An exposed tyrosine, set on a strand beside an arginine and near a glutamate-bearing loop, marks this site on the CBM11 domain-containing protein of a Hadesarchaea archaeon. The binder is a nanobody, with residues numbered sequentially along each chain. All structures and binding effects here are computed, and none is measured.

Target: MTRSGSGSGNYAGWGVFLIKPSRHATDLSGYSELRFWVKTPVNLKVEVQDANNRKAARYISSHGWNGQNVWQEIVIPAARFSSADMRRIFGVFLITAESPDVVFYVDNVRWV

Starting nanobody: EVQLVESGGGLVQAGGSLRLSCVASGITISNKDFAWYRQPPGNERDWVATIEGDEPSYADSVKGRFTVSRDNAKNTLYLQMNSLEPEDTATYYCWDTDNHIWGQGTLVTVSS

Structure prediction before any mutation:
């Protein structure tokens, strides 16, 4: 299991990756996409969480992952997270594996 | 108690079709997220398909041949498998992505 801080970095391990928001909500409404790289044998759920604890989630399989355990870039349009208030985001990148016993890797997480 | 029970596996000739079922109990399946995985003999489990609410996604190896669906009235998920190939031989599992529950699996054998 690998855990990450906010922003960017290389991660290795198992489980859930969380990037904790700052004490103040982050305005992501000016960005068009969430981009990151994954290497994973299983599907991953990617979430943002707003200041009212609403979560918006998307699966990487709809955004570039083809099911192979090789490095692949994931590009999720910001509009896919519109069920959360993108002006007031606390959880800027939350990721959950579909199995607790797998190793997956995440790299170069950025909002653009 | 949440349970998933797969059925519909068996022996089929290459080029044939099978429909797998996954009957859920202890939950209702409507608007929830589920996946199909398979484990070929002697190998690790591979992702096959995910249904995110009503939005499906598929591994490249099965895209165009397999279709995932749900019947909310029967509380049942389906995997329709067409144009089967020997490489599709595996035990197929359904997976509840929210409760992290596996079914017991159903064996599919595709003979040449």

Each mutant is built on the working design, initially this nanobody, and compared with it. Mutations carry forward only when the mutant ranks higher.

## Mutant 1

What does F34M/T97S do to the starting nanobody?

It is predicted to bind far worse, with no reliable pose. Binder Phe34 in CDR1 has no lasting target contact, whereas Thr97 in CDR3 hydrogen-bonds to target Tyr59 and rests against target Glu98. Serine keeps the hydroxyl but lacks the methyl group that may position it.

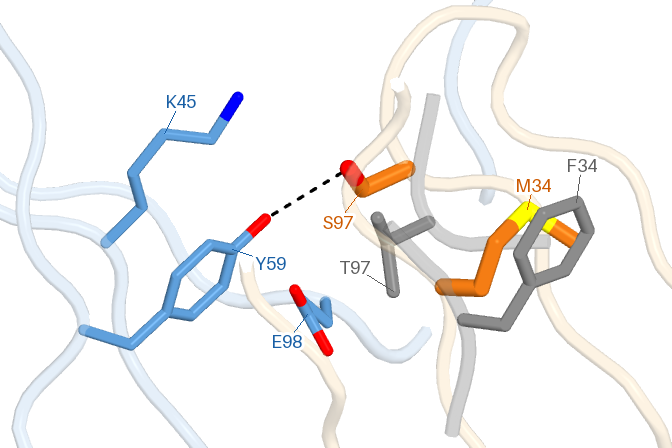
F34M/T97S, with old side chains gray, new ones orange, and target Lys45, Tyr59 and Glu98 blue. Throughout, dashed lines are the polar contacts of just the one model drawn; the text goes by what most predictions agree on, which may be fewer bonds.

## Mutant 2

How does F34M/A59R fare?

It ranks higher and becomes the working design. In CDR2, binder Ala59 only grazes target Asn66, while the longer arginine lies against target Gly67. Binder Met34 makes no steady contact. Elsewhere, binder Thr50 gains a hydrogen bond to target Glu98, binder Trp95 adds packing against target Ser99 and Pro100, and binder Asp60 loses a hydrogen bond to target Asn66.

The arginine's reach may explain the gain, though neither mutation is isolated. Tolerance of F34M here points to T97S as the earlier problem.

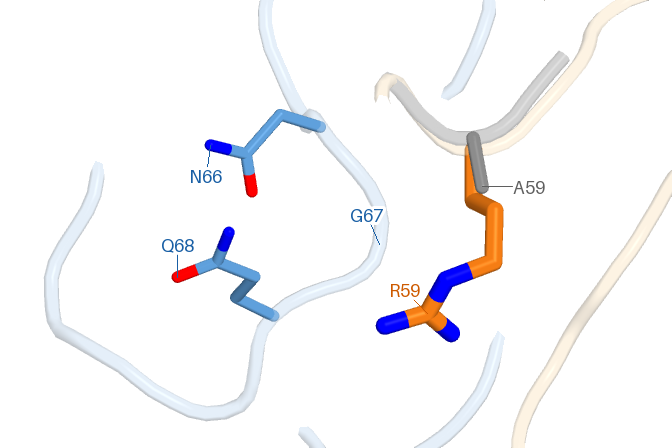
A59R beside target Asn66, Gly67 and Gln68.

## Mutant 3

What follows from T50P/S57T, both in CDR2?

The calculation strongly disfavors it and finds no dependable pose. Proline removes binder Thr50's hydroxyl, a partner for target Asn43 and Glu98. Binder Ser57 hydrogen-bonds to target Ser61 at close quarters, where an added methyl may crowd it.

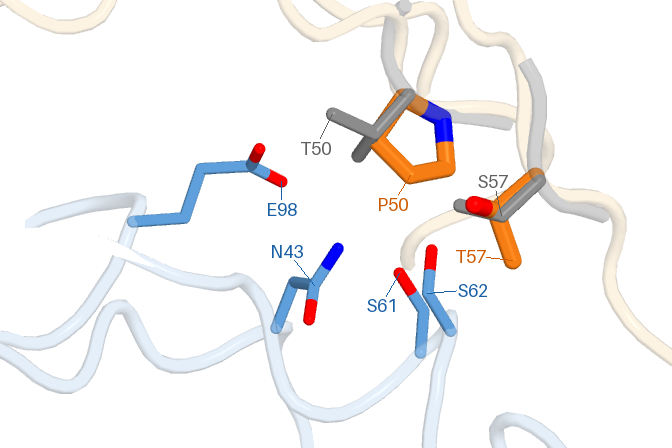
T50P/S57T overlaid on the earlier pose, with target Asn43, Ser61, Ser62 and Glu98.

## Mutant 4

Where does D33P/S57K rank?

Far lower, with no settled placement. Binder Asp33 in CDR1 hydrogen-bonds to target Tyr59, which proline's side chain cannot do. Lysine may also be too long for binder Ser57's place against target Ser61.

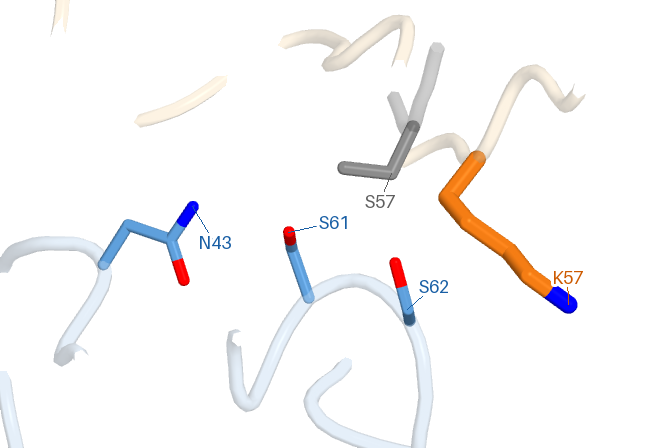
S57K near target Asn43, Ser61 and Ser62.

## Mutant 5

How does the calculation treat S57G/T97Q?

This mutant is heavily disfavored, and its pose is uncertain. Glycine deletes the hydroxyl facing target Ser61, while glutamine puts a long, flexible chain where compact binder Thr97 meets target Glu98. Either could be responsible.

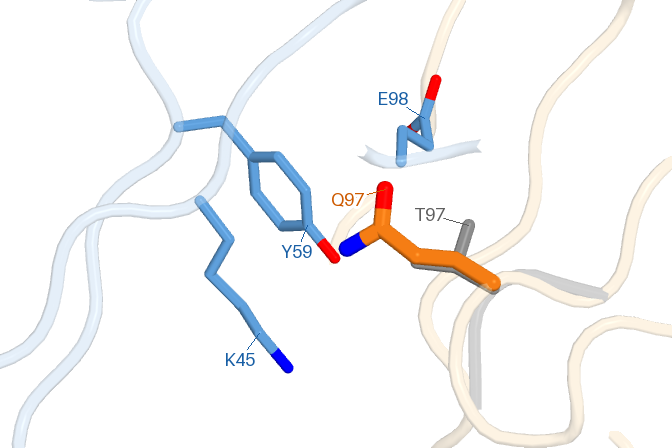
T97Q overlaid on the earlier pose, with target Lys45, Tyr59 and Glu98.

## Mutant 6

What happens with S57N/D98Y?

Predicted binding is much worse, and no clear pose emerges. Asparagine can hydrogen-bond, but perhaps not with serine's geometry at target Ser61. Binder Asp98 in CDR3, salt-bridged to target Lys45 at the start, has no steady contact in the working design, so its part is unclear.

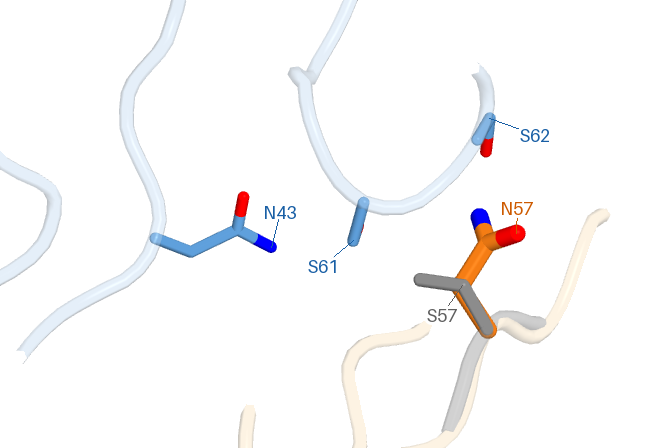
S57N overlaid on the earlier pose, with target Asn43, Ser61 and Ser62.

## Mutant 7

Does T50L/W95N change the ranking?

It ranks far lower and cannot be placed reliably. Leucine offers no hydroxyl to target Asn43 or Glu98. Asparagine probably cannot cover target Glu98, Ser99 and Pro100 as the broad ring of binder Trp95 in CDR3 does.

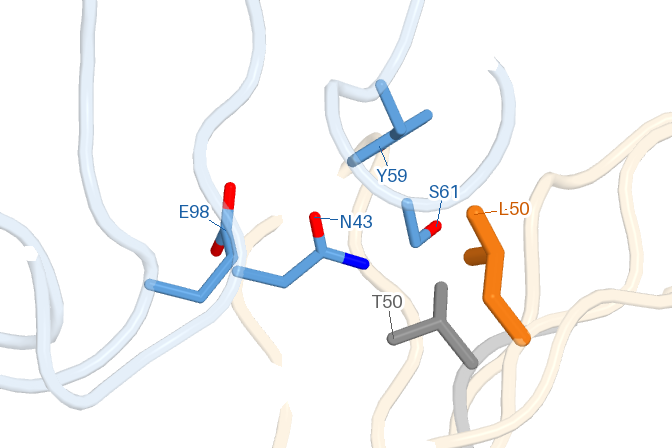
T50L among target Asn43, Tyr59, Ser61 and Glu98.

## Mutant 8

What is the prediction for D33L/R59E?

The nanobody is predicted to bind far worse, without a trustworthy pose. Leucine cannot keep binder Asp33's hydrogen bond to target Tyr59. Glutamate reverses the charge beside target Gly67, where backbone carbonyls might suit it poorly.

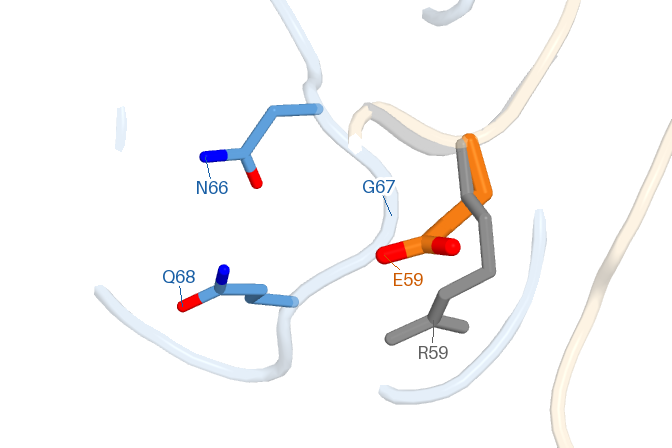
R59E overlaid on the earlier pose, with target Asn66, Gly67 and Gln68.

## Mutant 9

How does P56T/N99D compare?

It ranks much lower, with its placement unresolved. Neither binder Pro56 in CDR2 nor binder Asn99 in CDR3 steadily touches the target, so contacts do not explain this. A change in loop shape is one possibility.

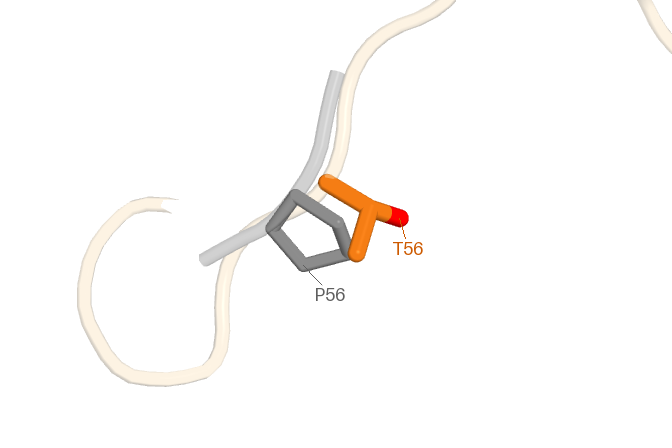
P56T, with no target residue near enough to draw.

## Mutant 10

What comes of D33S/R59Y?

It is strongly disfavored and yields no convincing pose. Serine shortens the side chain that bonds to target Tyr59, and a rigid ring replaces the flexible arginine against target Gly67. This pair alone cannot separate the effects.

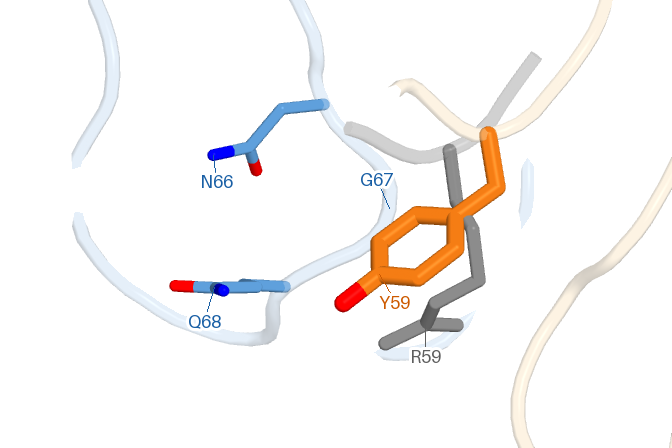
R59Y beside target Asn66, Gly67 and Gln68.

## Mutant 11

Where does S57Y/W95M land?

Far lower in the ranking, with no dependable pose. Tyrosine may be too bulky against target Ser61. Methionine lacks both tryptophan's flat face and the ring NH that can bond to target Glu98's backbone.

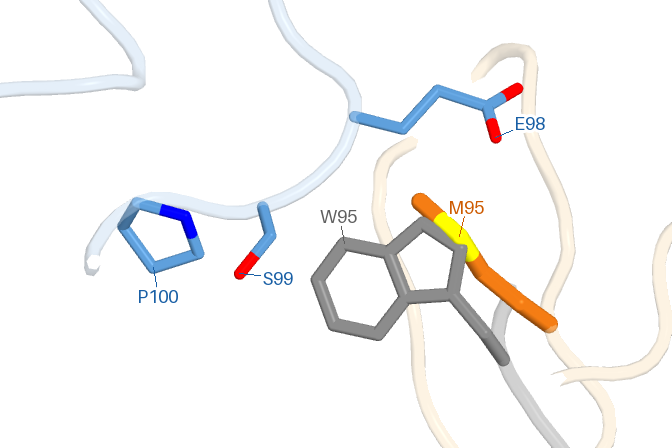
W95M facing target Glu98, Ser99 and Pro100.

## Mutant 12

What is the effect of D33S/W95Y?

It ranks about level, so the working design stays. Binder Ser33 keeps the hydrogen bond and packing with target Tyr59. Binder Tyr95 still bonds to target Glu98's backbone and covers Glu98 and Ser99, though not Pro100. Binder Glu55 gains a hydrogen bond to target Ser62, while binder Tyr37 loses its bond to target Asn43's backbone.

Both replacements seem to preserve the necessary chemistry, which casts suspicion on R59Y in mutant 10.

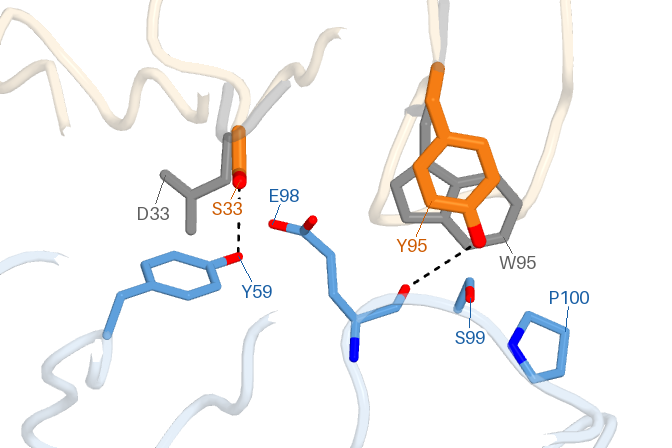
D33S/W95Y with target Tyr59, Glu98, Ser99 and Pro100.

## Mutant 13

How does the nanobody respond to E52D/T97F?

It is predicted to bind much worse, in a shifted pose. Binder Glu52 in CDR2 pairs with target Arg58 and leans on target Tyr59. The shorter aspartate forms salt bridges with target Arg58 and Arg80 but leaves the tyrosine, while binder Phe97 meets that tyrosine instead of target Glu98.

Binder Asp33 loses its hold on target Tyr59, and binder Tyr37 leaves target Val42. The added salt bridge apparently cannot offset this rearrangement.

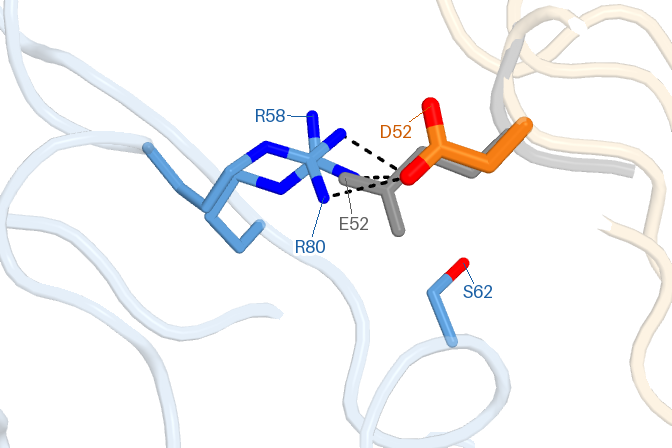
E52D, with the old binder overlaid on the new pose, near target Arg58, Ser62 and Arg80.

## Mutant 14

What does the calculation make of T50I/E52P?

It disfavors the pair sharply and settles on no pose. Isoleucine keeps threonine's branching but loses the hydroxyl serving target Asn43 and Glu98. Proline removes the charge facing target Arg58 and may distort CDR2.

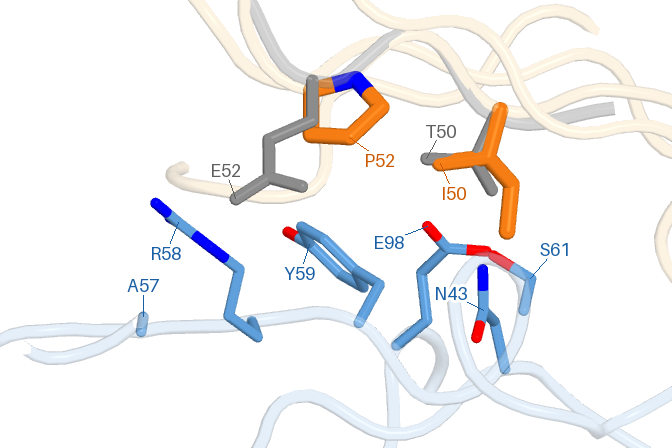
T50I/E52P overlaid on the earlier pose, with target Asn43, Arg58, Tyr59 and Glu98.

## Mutant 15

How does S57H/W95N rank?

Much lower, with no reliable placement. Histidine brings a ring to the close contact with target Ser61, and asparagine removes the ring covering target Glu98 through Pro100. Both can hydrogen-bond, suggesting that polarity alone is insufficient.

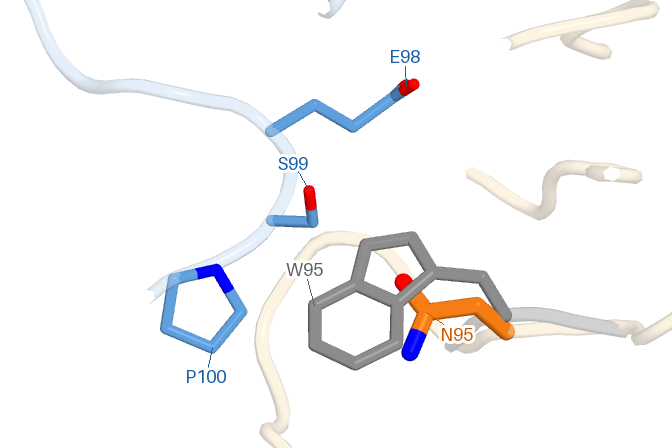
W95N overlaid on the earlier pose, with target Glu98, Ser99 and Pro100.

## Mutant 16

What results from T50K/E52S?

Predicted binding is far worse, and the pose is undetermined. Lysine could in principle pair with target Glu98, but may not fit binder Thr50's space. Serine lacks the charge for target Arg58 and probably the reach for target Tyr59.

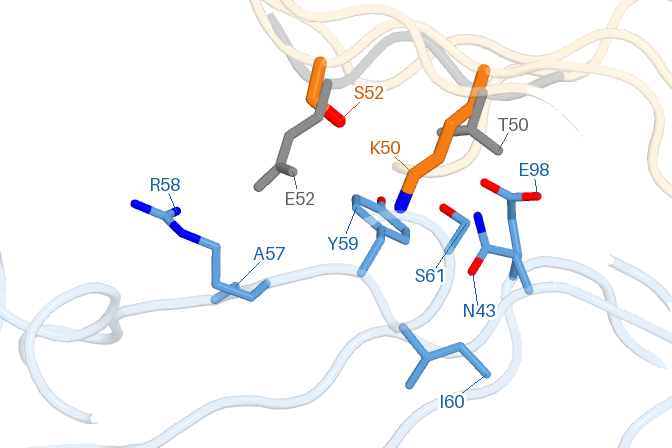
T50K/E52S among target Asn43, Arg58, Tyr59, Ser61 and Glu98.

## Mutant 17

What does E52Q/H100R do?

It is predicted to bind better and becomes the working design. Binder Gln52 stays against target Tyr59 and trades the salt bridge with target Arg58 for a hydrogen bond to target Ala57's backbone. Binder Glu55 picks up that arginine. In CDR3, binder His100 only brushes target Glu98, whereas arginine bonds to its backbone and lies against target Trp14.

Glutamine keeps glutamate's length while adding a hydrogen-bond donor, and arginine suits both carbonyls and aromatic rings. Either or both may supply the gain.

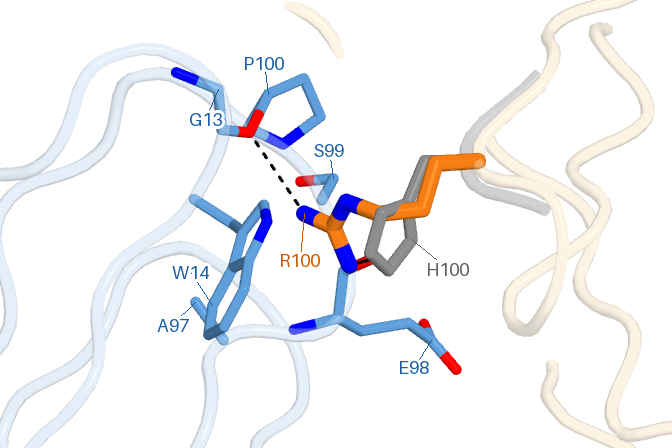
H100R near target Trp14, Ala97, Glu98 and Ser99.

## What the target wants

The best design carries F34M/E52Q/A59R/H100R and ranks far higher than the start, with a confidently predicted interface.

Final nanobody: EVQLVESGGGLVQAGGSLRLSCVASGITISNKDMAWYRQPPGNERDWVATIQGDEPSYRDSVKGRFTVSRDNAKNTLYLQMNSLEPEDTATYYCWDTDNRIWGQGTLVTVSS

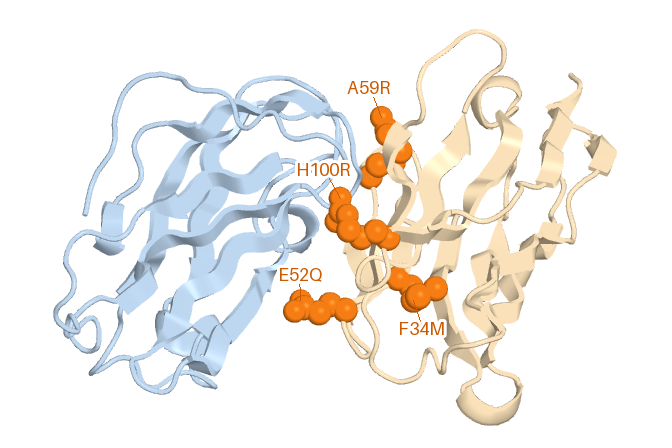
The final complex, with the target pale blue, the binder pale orange, and side chains changed from the start as orange spheres.

The predictions favor polar partners around target Tyr59 and Glu98: a small hydrogen-bonding side chain at binder position 33, threonines at 50 and 97, and glutamine's length at 52. Binder position 95 suits an aromatic that donates a hydrogen bond, and position 57 suits serine against target Ser61.

At the edges, they favor designs with binder Arg59 on target Gly67, binder Arg100 on target Trp14, and binder Glu55 paired with target Arg58 and Arg80. The binder's framework also contributes, though it is never mutated: Tyr37 meets target Val42 and Glu98, Trp47 covers the patch around target Trp65, and Asp60 bonds backbone to backbone with target Asn66.

The calculation disfavors every mutant that replaces binder Thr50, Ser57 or Thr97, removes the ring at 95, or adds or removes a CDR proline. Because the mutations come in pairs, these preferences for individual positions remain inferences.